The target is a bacterial RelE/StbE family addiction module toxin.

Target sequence: MWEIVYHPEAKQELKALDGAQQKIVLKAITKVAQNPESNVKGGYGKPLGNKGGNNLTGLFKIKLKGSGLRIVYKLEQTDLDNIMKIIVISVRQDNEVYEIAAKRESR

Starting minibinder: DDDEKEPTEKEMKRVIKYYKKATEAMAKGDEKKAKKLLRKLTIREQKGLRRLAMKEAKKNDAAIHLLVPLGEVIREARAEKRKRLAAANQ

Co-folded model of the target and the binder:
């Protein structure tokens, strides 16, 4: 299982959800954290964007059907830790979520 | 490597005790208290407690909400262990 780390604003977004939404999000993140790498490599991760056959480097999406929630994460690998960093948790449209994720990654 | 092993029977009794206290704190919204309790555990015990919380998440909402602060505590503990090992090599 990869270590789960939250961007501070993503943690606030999680806390703002109702209890049922929080359970759905946390269960999905925990499941994906078992193997969060790209689904092309046999993992659960869905790379963001499909542009000319290239994936957006480092970012992945979890879309929770039925709830309308979207989660953006990235993977950070160190000598000692495999980290799944949660960047965005939102009910917003995909384009807005991508913009939010890009802004948070620039810091 | 010892951090990846399953808790011993004695350690698991301690894990269950701290799980109950930490979930009680989370049920009251006291994440700071929950983290303080979790920091008293070893990394192996913290990882064992994470597995317990994941198993209990269907029937205990506080268990699912414990996963966030617990993940932070595990990362802090691993970072501190790395810092101590680096200092020992000077």
């Amino acid at each position: 299982m990869w270590e789960i780390v939250y961007h501070p604003e993503a943690k606030q977004e999680l806390k703002a959800l109702d209890g049922a939404q929080q359970k759905i999000v946390l269960k999905a993140i925990t499941k994906v954290a078992q193997n969060p790498e790209s689904n092309v490599k046999g993992g659960y991760g869905k790379p963001l964007g499909n542009k000319g056959g290239n994936n957006l480097t480092g970012l992945f999406k979890i879309k929770l059907k039925g709830s309308g929630l979207r989660i953006v994460y990235k993977l950070e690998q160190t000598d000692l830790d495999n980290i799944m960093k949660i960047i965005v948790i939102s009910v917003r449209q995909d384009n807005e979520v991508y913009e939010i994720a890009a802004k948070r990654e620039s810091r | 490597d010892d951090d990846e092993k399953e808790p011993t029977e004695k350690e698991m009794k301690r894990v269950i005790k701290y799980y109950k206290k930490a979930t009680e704190a989370m049920a009251k919204g006291d994440e700071k208290k929950a983290k303080k309790l979790l920091r008293k555990l070893t990394i192996r015990e913290q990882k064992g407690l994470r597995r317990l919380a994941m198993k209990e998440a269907k029937k205990n909402d506080a268990a699912i909400h414990l996963l966030v602060p617990l993940g932070e505590v595990i990362r802090e503990a691993r970072a501190e262990k790395r810092k101590r090992l680096a200092a020992a090599n000077q």

All structures and outcomes described here are computed predictions, and none has been checked by experiment.

## V68->W

What happens when binder V68, in helix 4, becomes tryptophan?

Prediction: The replacement is harmful, and valine stays. V68 rests against target Y6 and L26, whereas the mutant cannot be placed reliably on the target. The double ring probably needs more room than this site offers.

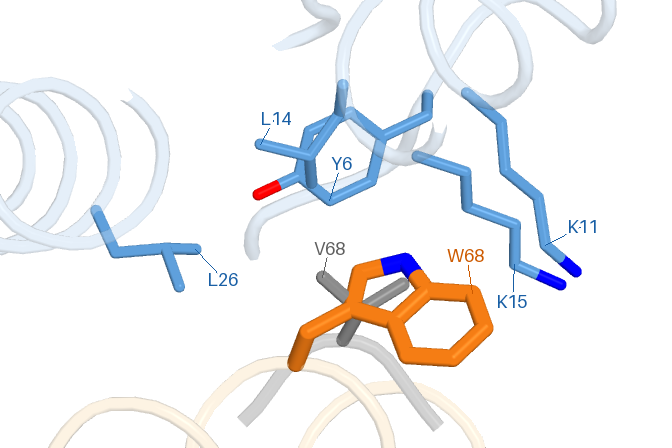
V68->W near target Y6, K11 and L26, with the old side chain gray, the new one orange and target residues blue. Here and below, any dashes link polar atoms that lie close in one sampled model; the discussion ignores those that don't recur across predictions.

## I64->L

Does it matter if binder I64, in helix 4, becomes leucine?

Prediction: Modelled binding is much stronger, making this the best design so far. Both isomers touch target K23, L26 and K27, and binder H65 now meets L26 too. Leucine branches farther from the backbone, which may suit both the helix and this surface.

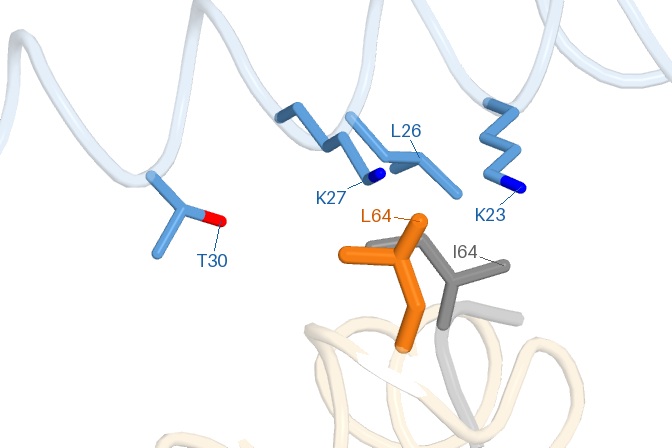
I64->L beside target K23, L26, K27 and T30.

## I74->Y

How does tyrosine fare in place of binder I74, in helix 4?

Prediction: It is harmless but brings no advantage, so it is not kept. Tyrosine leans on target E3, which isoleucine only grazes, and binder E72 settles against target K11. The added contact apparently counts for little.

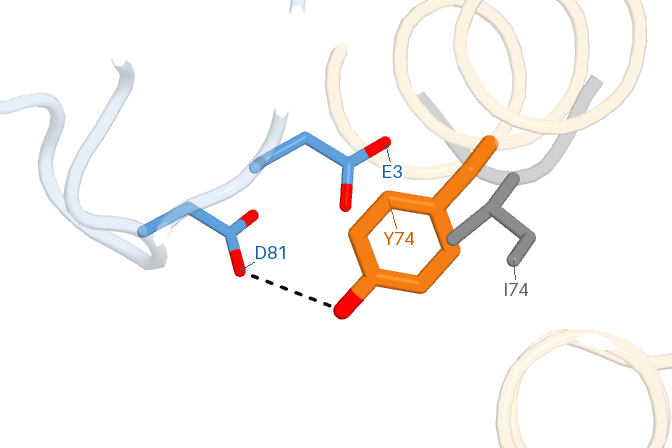
I74->Y with target E3 and D81.

## L64->F

What if binder L64 becomes phenylalanine?

Prediction: The replacement is very harmful, and leucine stays. L64 fits against target K23, L26 and K27, but the mutant has no dependable bound arrangement. A rigid ring is probably too bulky here.

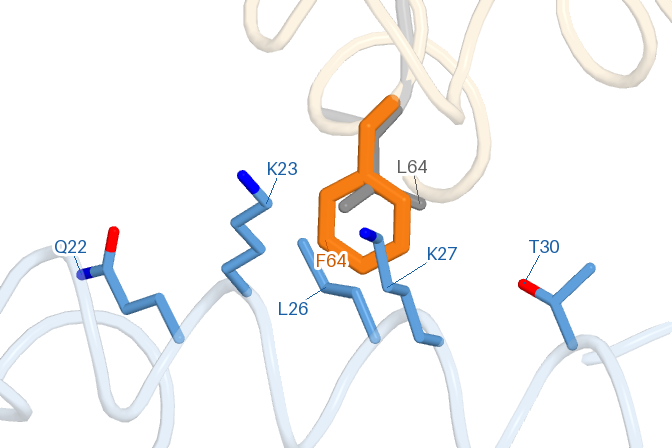
L64->F, overlaid on the earlier design's pose, near target K23, L26 and K27.

## E31->K

What does reversing the charge of binder E31, in helix 2, do?

Prediction: Computed binding is weaker with lysine, so glutamate remains. E31 forms a salt bridge with target K11, while lysine puts a positive charge near target K11 and K15. Attraction likely gives way to repulsion.

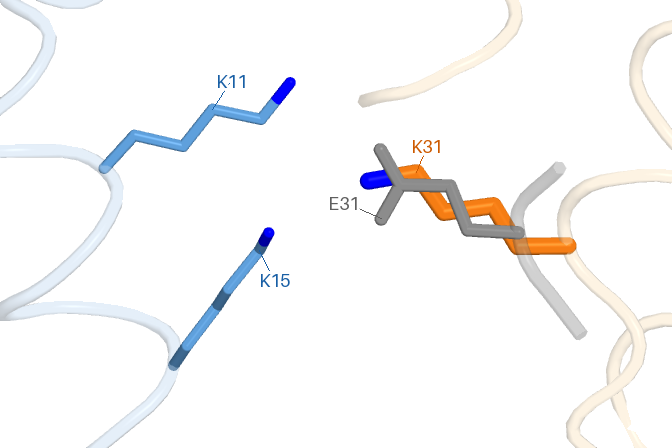
E31->K facing target K11 and K15.

## V68->F

How does phenylalanine compare with valine at binder position 68?

Prediction: It is harmful and is dropped. The ring keeps valine's contact with target Y6 and reaches target K11. Other contacts appear, including binder L67 with target T30, but binder R82 loses its salt bridge to target D81. The larger side chain may shift how helix 4 sits.

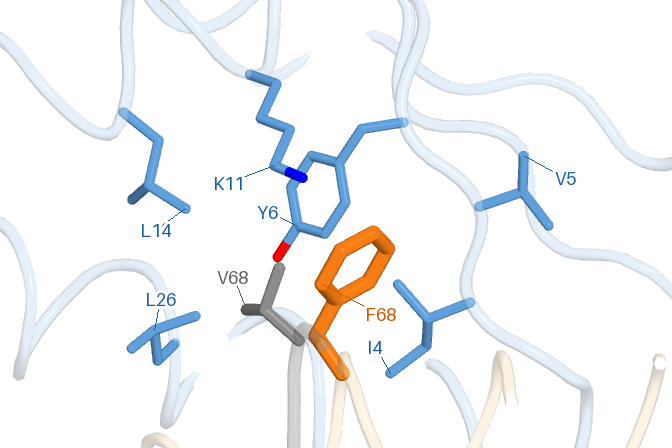
V68->F among target Y6, K11, L14 and L26.

## R82->M

What follows when methionine replaces binder R82, late in helix 4?

Prediction: Expected binding is about the same, and arginine is retained. Methionine preserves the contact with target L80 but gives up the salt bridge to target D81, suggesting that this charge pair is dispensable.

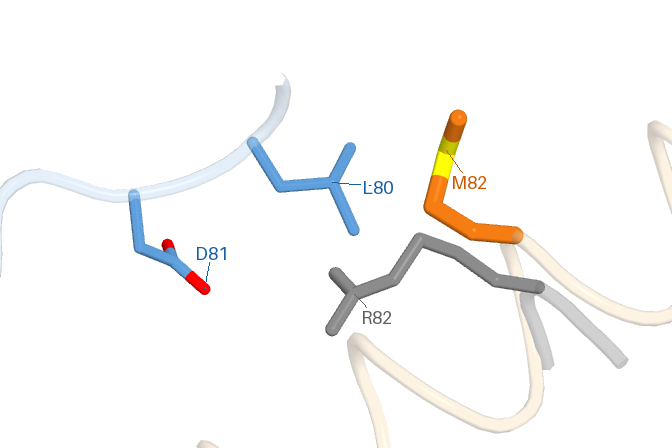
R82->M next to target L80 and D81.

## K58->R

Does arginine in place of binder K58, in helix 3, make a difference?

Prediction: The replacement is harmless and is not carried forward. Both positive side chains only brush target K27. A salt bridge appears between binder K47 and target E3, without evident benefit.

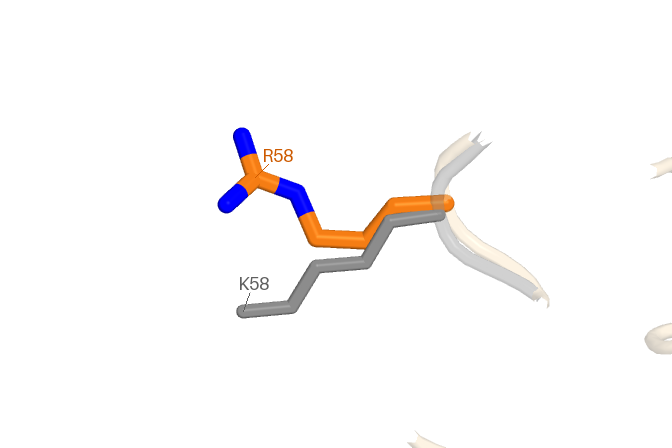
K58->R, with no target residue near enough to be drawn.

## R78->E

What happens when binder R78, in helix 4, becomes glutamate?

Prediction: Modelled binding hardly changes, and the best design so far stands. Arginine makes a hydrogen bond to the backbone of target L80 and a salt bridge to target D81. Glutamate loses both and sits near the like charge of D81, so the contacts do not explain the tolerance.

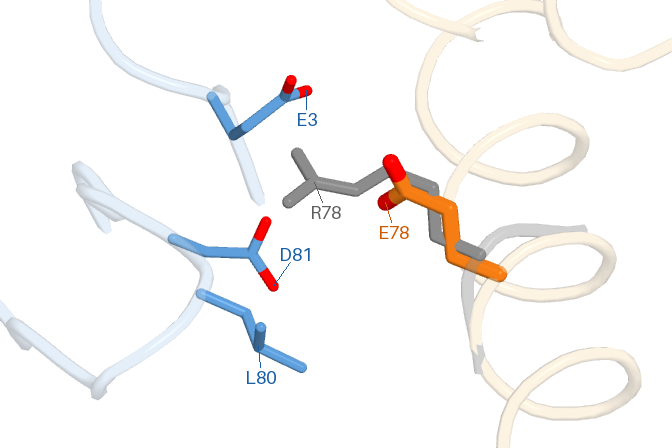
R78->E near target E3, L80 and D81.

## H65->Q

How does the design respond to glutamine at binder H65, in helix 4?

Prediction: The effect is neutral, and histidine stays. Glutamine maintains the hydrogen bond to target Q22 but lacks the ring's contact with target L26. That contact therefore seems unlikely to be the main reason I64->L helps.

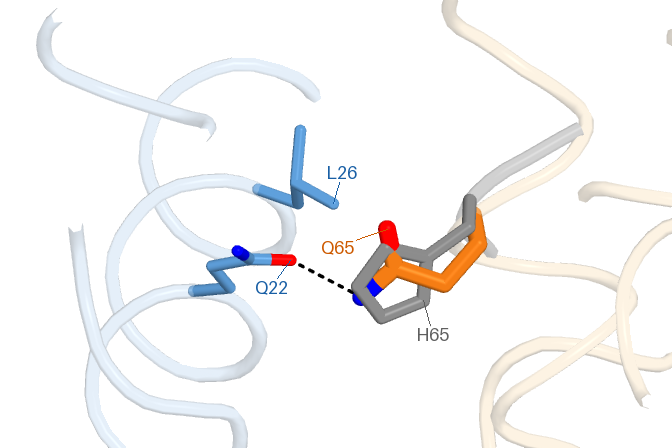
H65->Q with target Q22 and L26.

## R78->H

What about histidine in place of binder R78?

Prediction: It is harmless but is not adopted. Arginine's backbone hydrogen bond and salt bridge give way to a ring that lies against target L80 and D81 and hydrogen-bonds to D81. Binder I74 also meets target E3, and binder K81 meets target L80. Gains and losses may cancel.

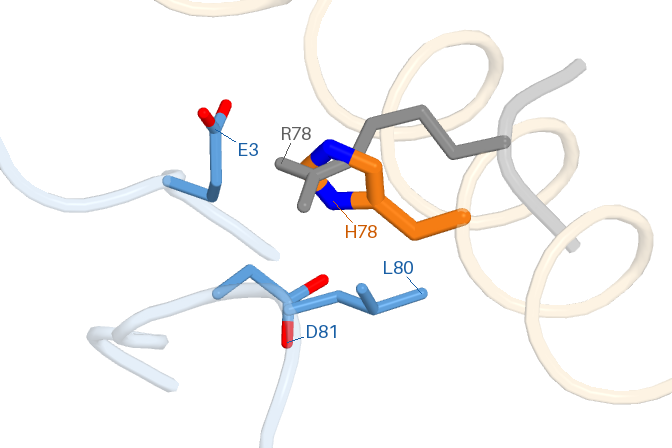
R78->H beside target E3, L80 and D81.

## R50->Y

What does tyrosine do in place of binder R50, in helix 3?

Prediction: The replacement is very helpful and joins L64 in the best design so far. Arginine forms a salt bridge with target E3, whereas tyrosine lies against target M1 and E3 and hydrogen-bonds to the backbone of target I4. A ring tipped with a hydroxyl plausibly suits this strand, covering its surface while satisfying a backbone polar group.

Other contacts shift too. For example, binder K47 takes up a salt bridge with target E3, and binder H65 loses its hydrogen bond to target Q22.

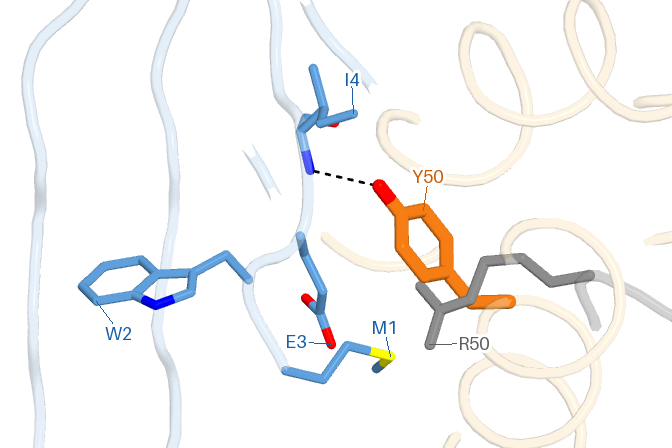
R50->Y alongside target M1, W2, E3 and I4.

## E4->K

What if binder E4, in the N-terminal loop, becomes lysine?

Prediction: Computed binding is similar, so glutamate remains. E4 sits near the like charge of target D81, while lysine touches target L80 and hydrogen-bonds to the backbone of target D79. The salt bridge from binder K47 to target E3 disappears, which may offset any gain, or the loop may be too mobile to matter.

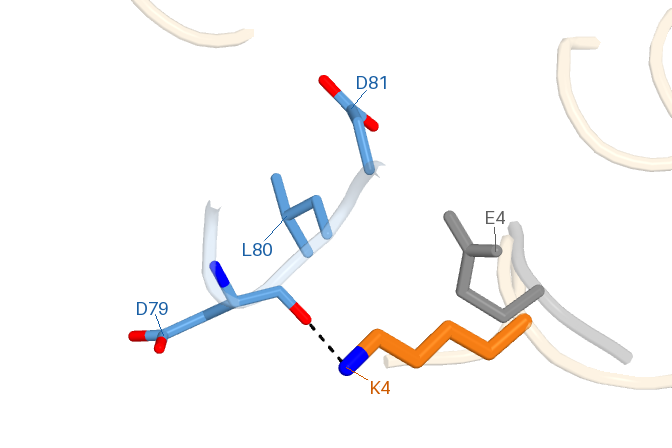
E4->K near target D79, L80 and D81.

## K47->Y

How does tyrosine fare at binder K47, a helical turn from Y50?

Prediction: It is harmless and is not kept. The salt bridge to target E3 becomes a hydrogen bond, and the ring touches target M1 and E3. Binder Y50 loses its own contact with that glutamate, so the two tyrosines may compete for one surface.

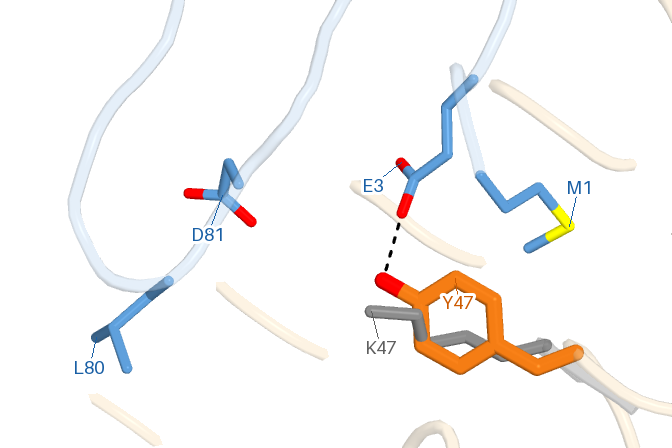
K47->Y with target M1, E3, L80 and D81.

## V68->F alongside Y50

With Y50 in the binder, what does replacing V68 with phenylalanine do?

Prediction: Expected binding is much weaker, and valine stays. The ring again adds target K11 to the contact with target Y6. Binder Y50 and L67 gain contacts, but the losses include the salt bridge from binder E31 to target K11. Crowding is a likely cause, consistent with both earlier mutants here.

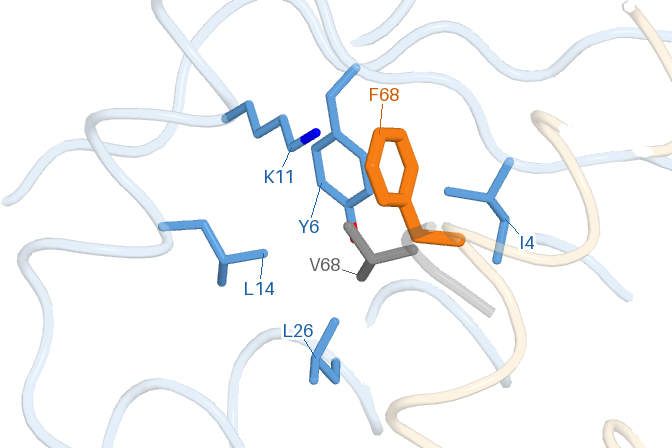
V68->F among target I4, Y6, K11, L14 and L26.

## L64->I

What happens if binder L64 returns to isoleucine now that Y50 is present?

Prediction: The replacement is very harmful, so leucine is retained. Both residues touch target L26 and K27, and binder L67 even gains a contact with target T30. The contacts do not explain the drop, but it mirrors I64->L and suggests that side-chain shape or helix preference matters.

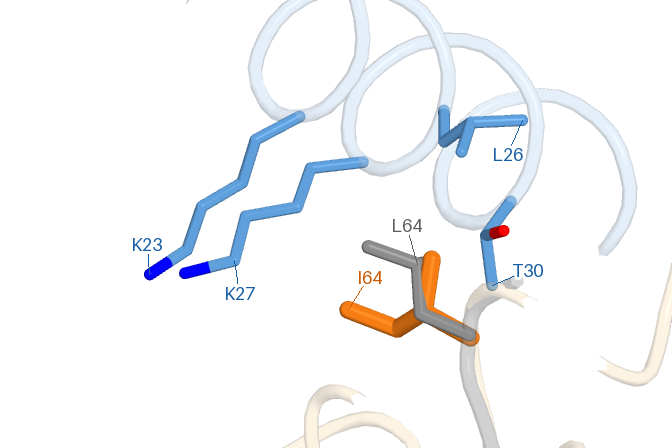
L64->I beside target K23, L26, K27 and T30.

## R78->N

How does asparagine compare with arginine at binder position 78?

Prediction: It is helpful and enters the best design so far. Arginine at this stage forms salt bridges with target E3 and D81, while asparagine rests on target L80. Binder K81 and R82 also close onto L80, and binder K47 hydrogen-bonds to its backbone. Meanwhile, binder D1 leaves L80 and binder E4 is no longer near target D81.

A small polar residue may let this target loop settle against the helices. The explanation is tentative, since histidine also reaches L80 in an earlier design without benefit.

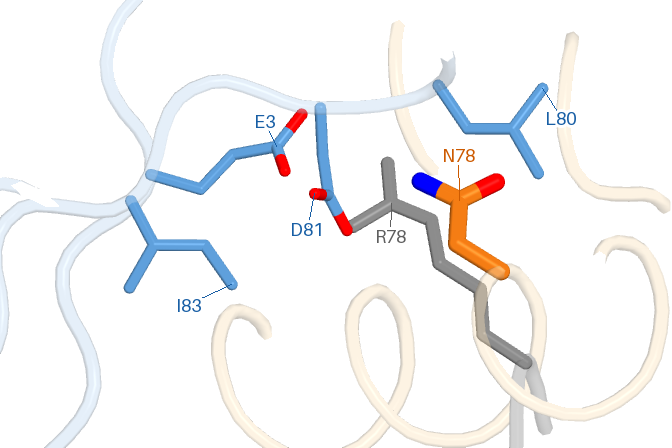
R78->N near target E3, L80, D81 and I83.

## E4->V

Does valine in place of binder E4 change anything?

Prediction: Modelled binding is essentially unchanged, and glutamate stays. Either side chain only skims target L80, so this loop position seems to contribute little.

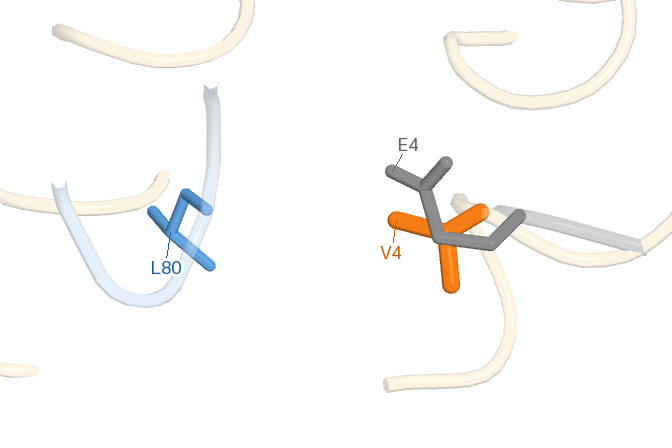
E4->V near target L80.

## The resulting design

The best design overall carries I64->L, R50->Y and R78->N. Its predicted binding is much stronger than that of the starting design, and its interface is modelled with confidence.

Final sequence: DDDEKEPTEKEMKRVIKYYKKATEAMAKGDEKKAKKLLRKLTIREQKGLYRLAMKEAKKNDAALHLLVPLGEVIREANAEKRKRLAAANQ

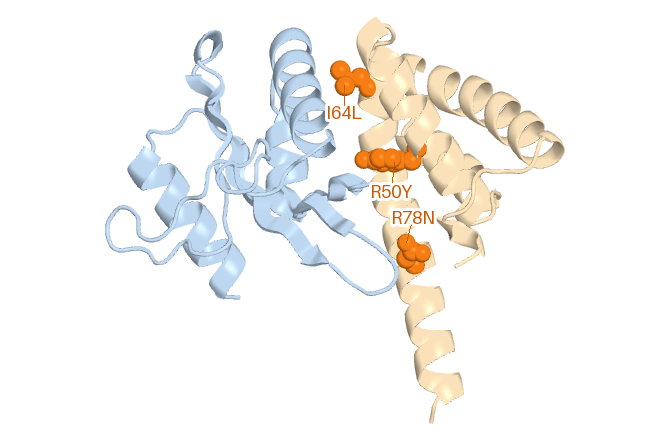
The whole final complex, with the target pale blue, the binder pale orange and side chains that differ from the start as orange spheres.

## What does this target want from a binder?

The predictions most strongly favor leucine at binder position 64, against the target helix bearing K23, L26 and K27, and tyrosine at 50, where it covers target M1 and E3 and reaches the backbone of target I4. They also favor a compact valine at 68 beside target Y6, a negative charge at 31 facing target K11 and K15, and asparagine at 78 against target L80.

The replacements tried at binder positions 4, 47, 58, 65, 74 and 82 make little difference, even when they add contacts or remove a salt bridge. Binder D61 and E72 pair with target K23 and K11, respectively, but no mutant tests their importance.

The predictions argue against isoleucine or phenylalanine at 64, large aromatic rings at 68 and lysine at 31. Where helix 4 meets target L26 and Y6, they favor a well-matched shape over extra bulk.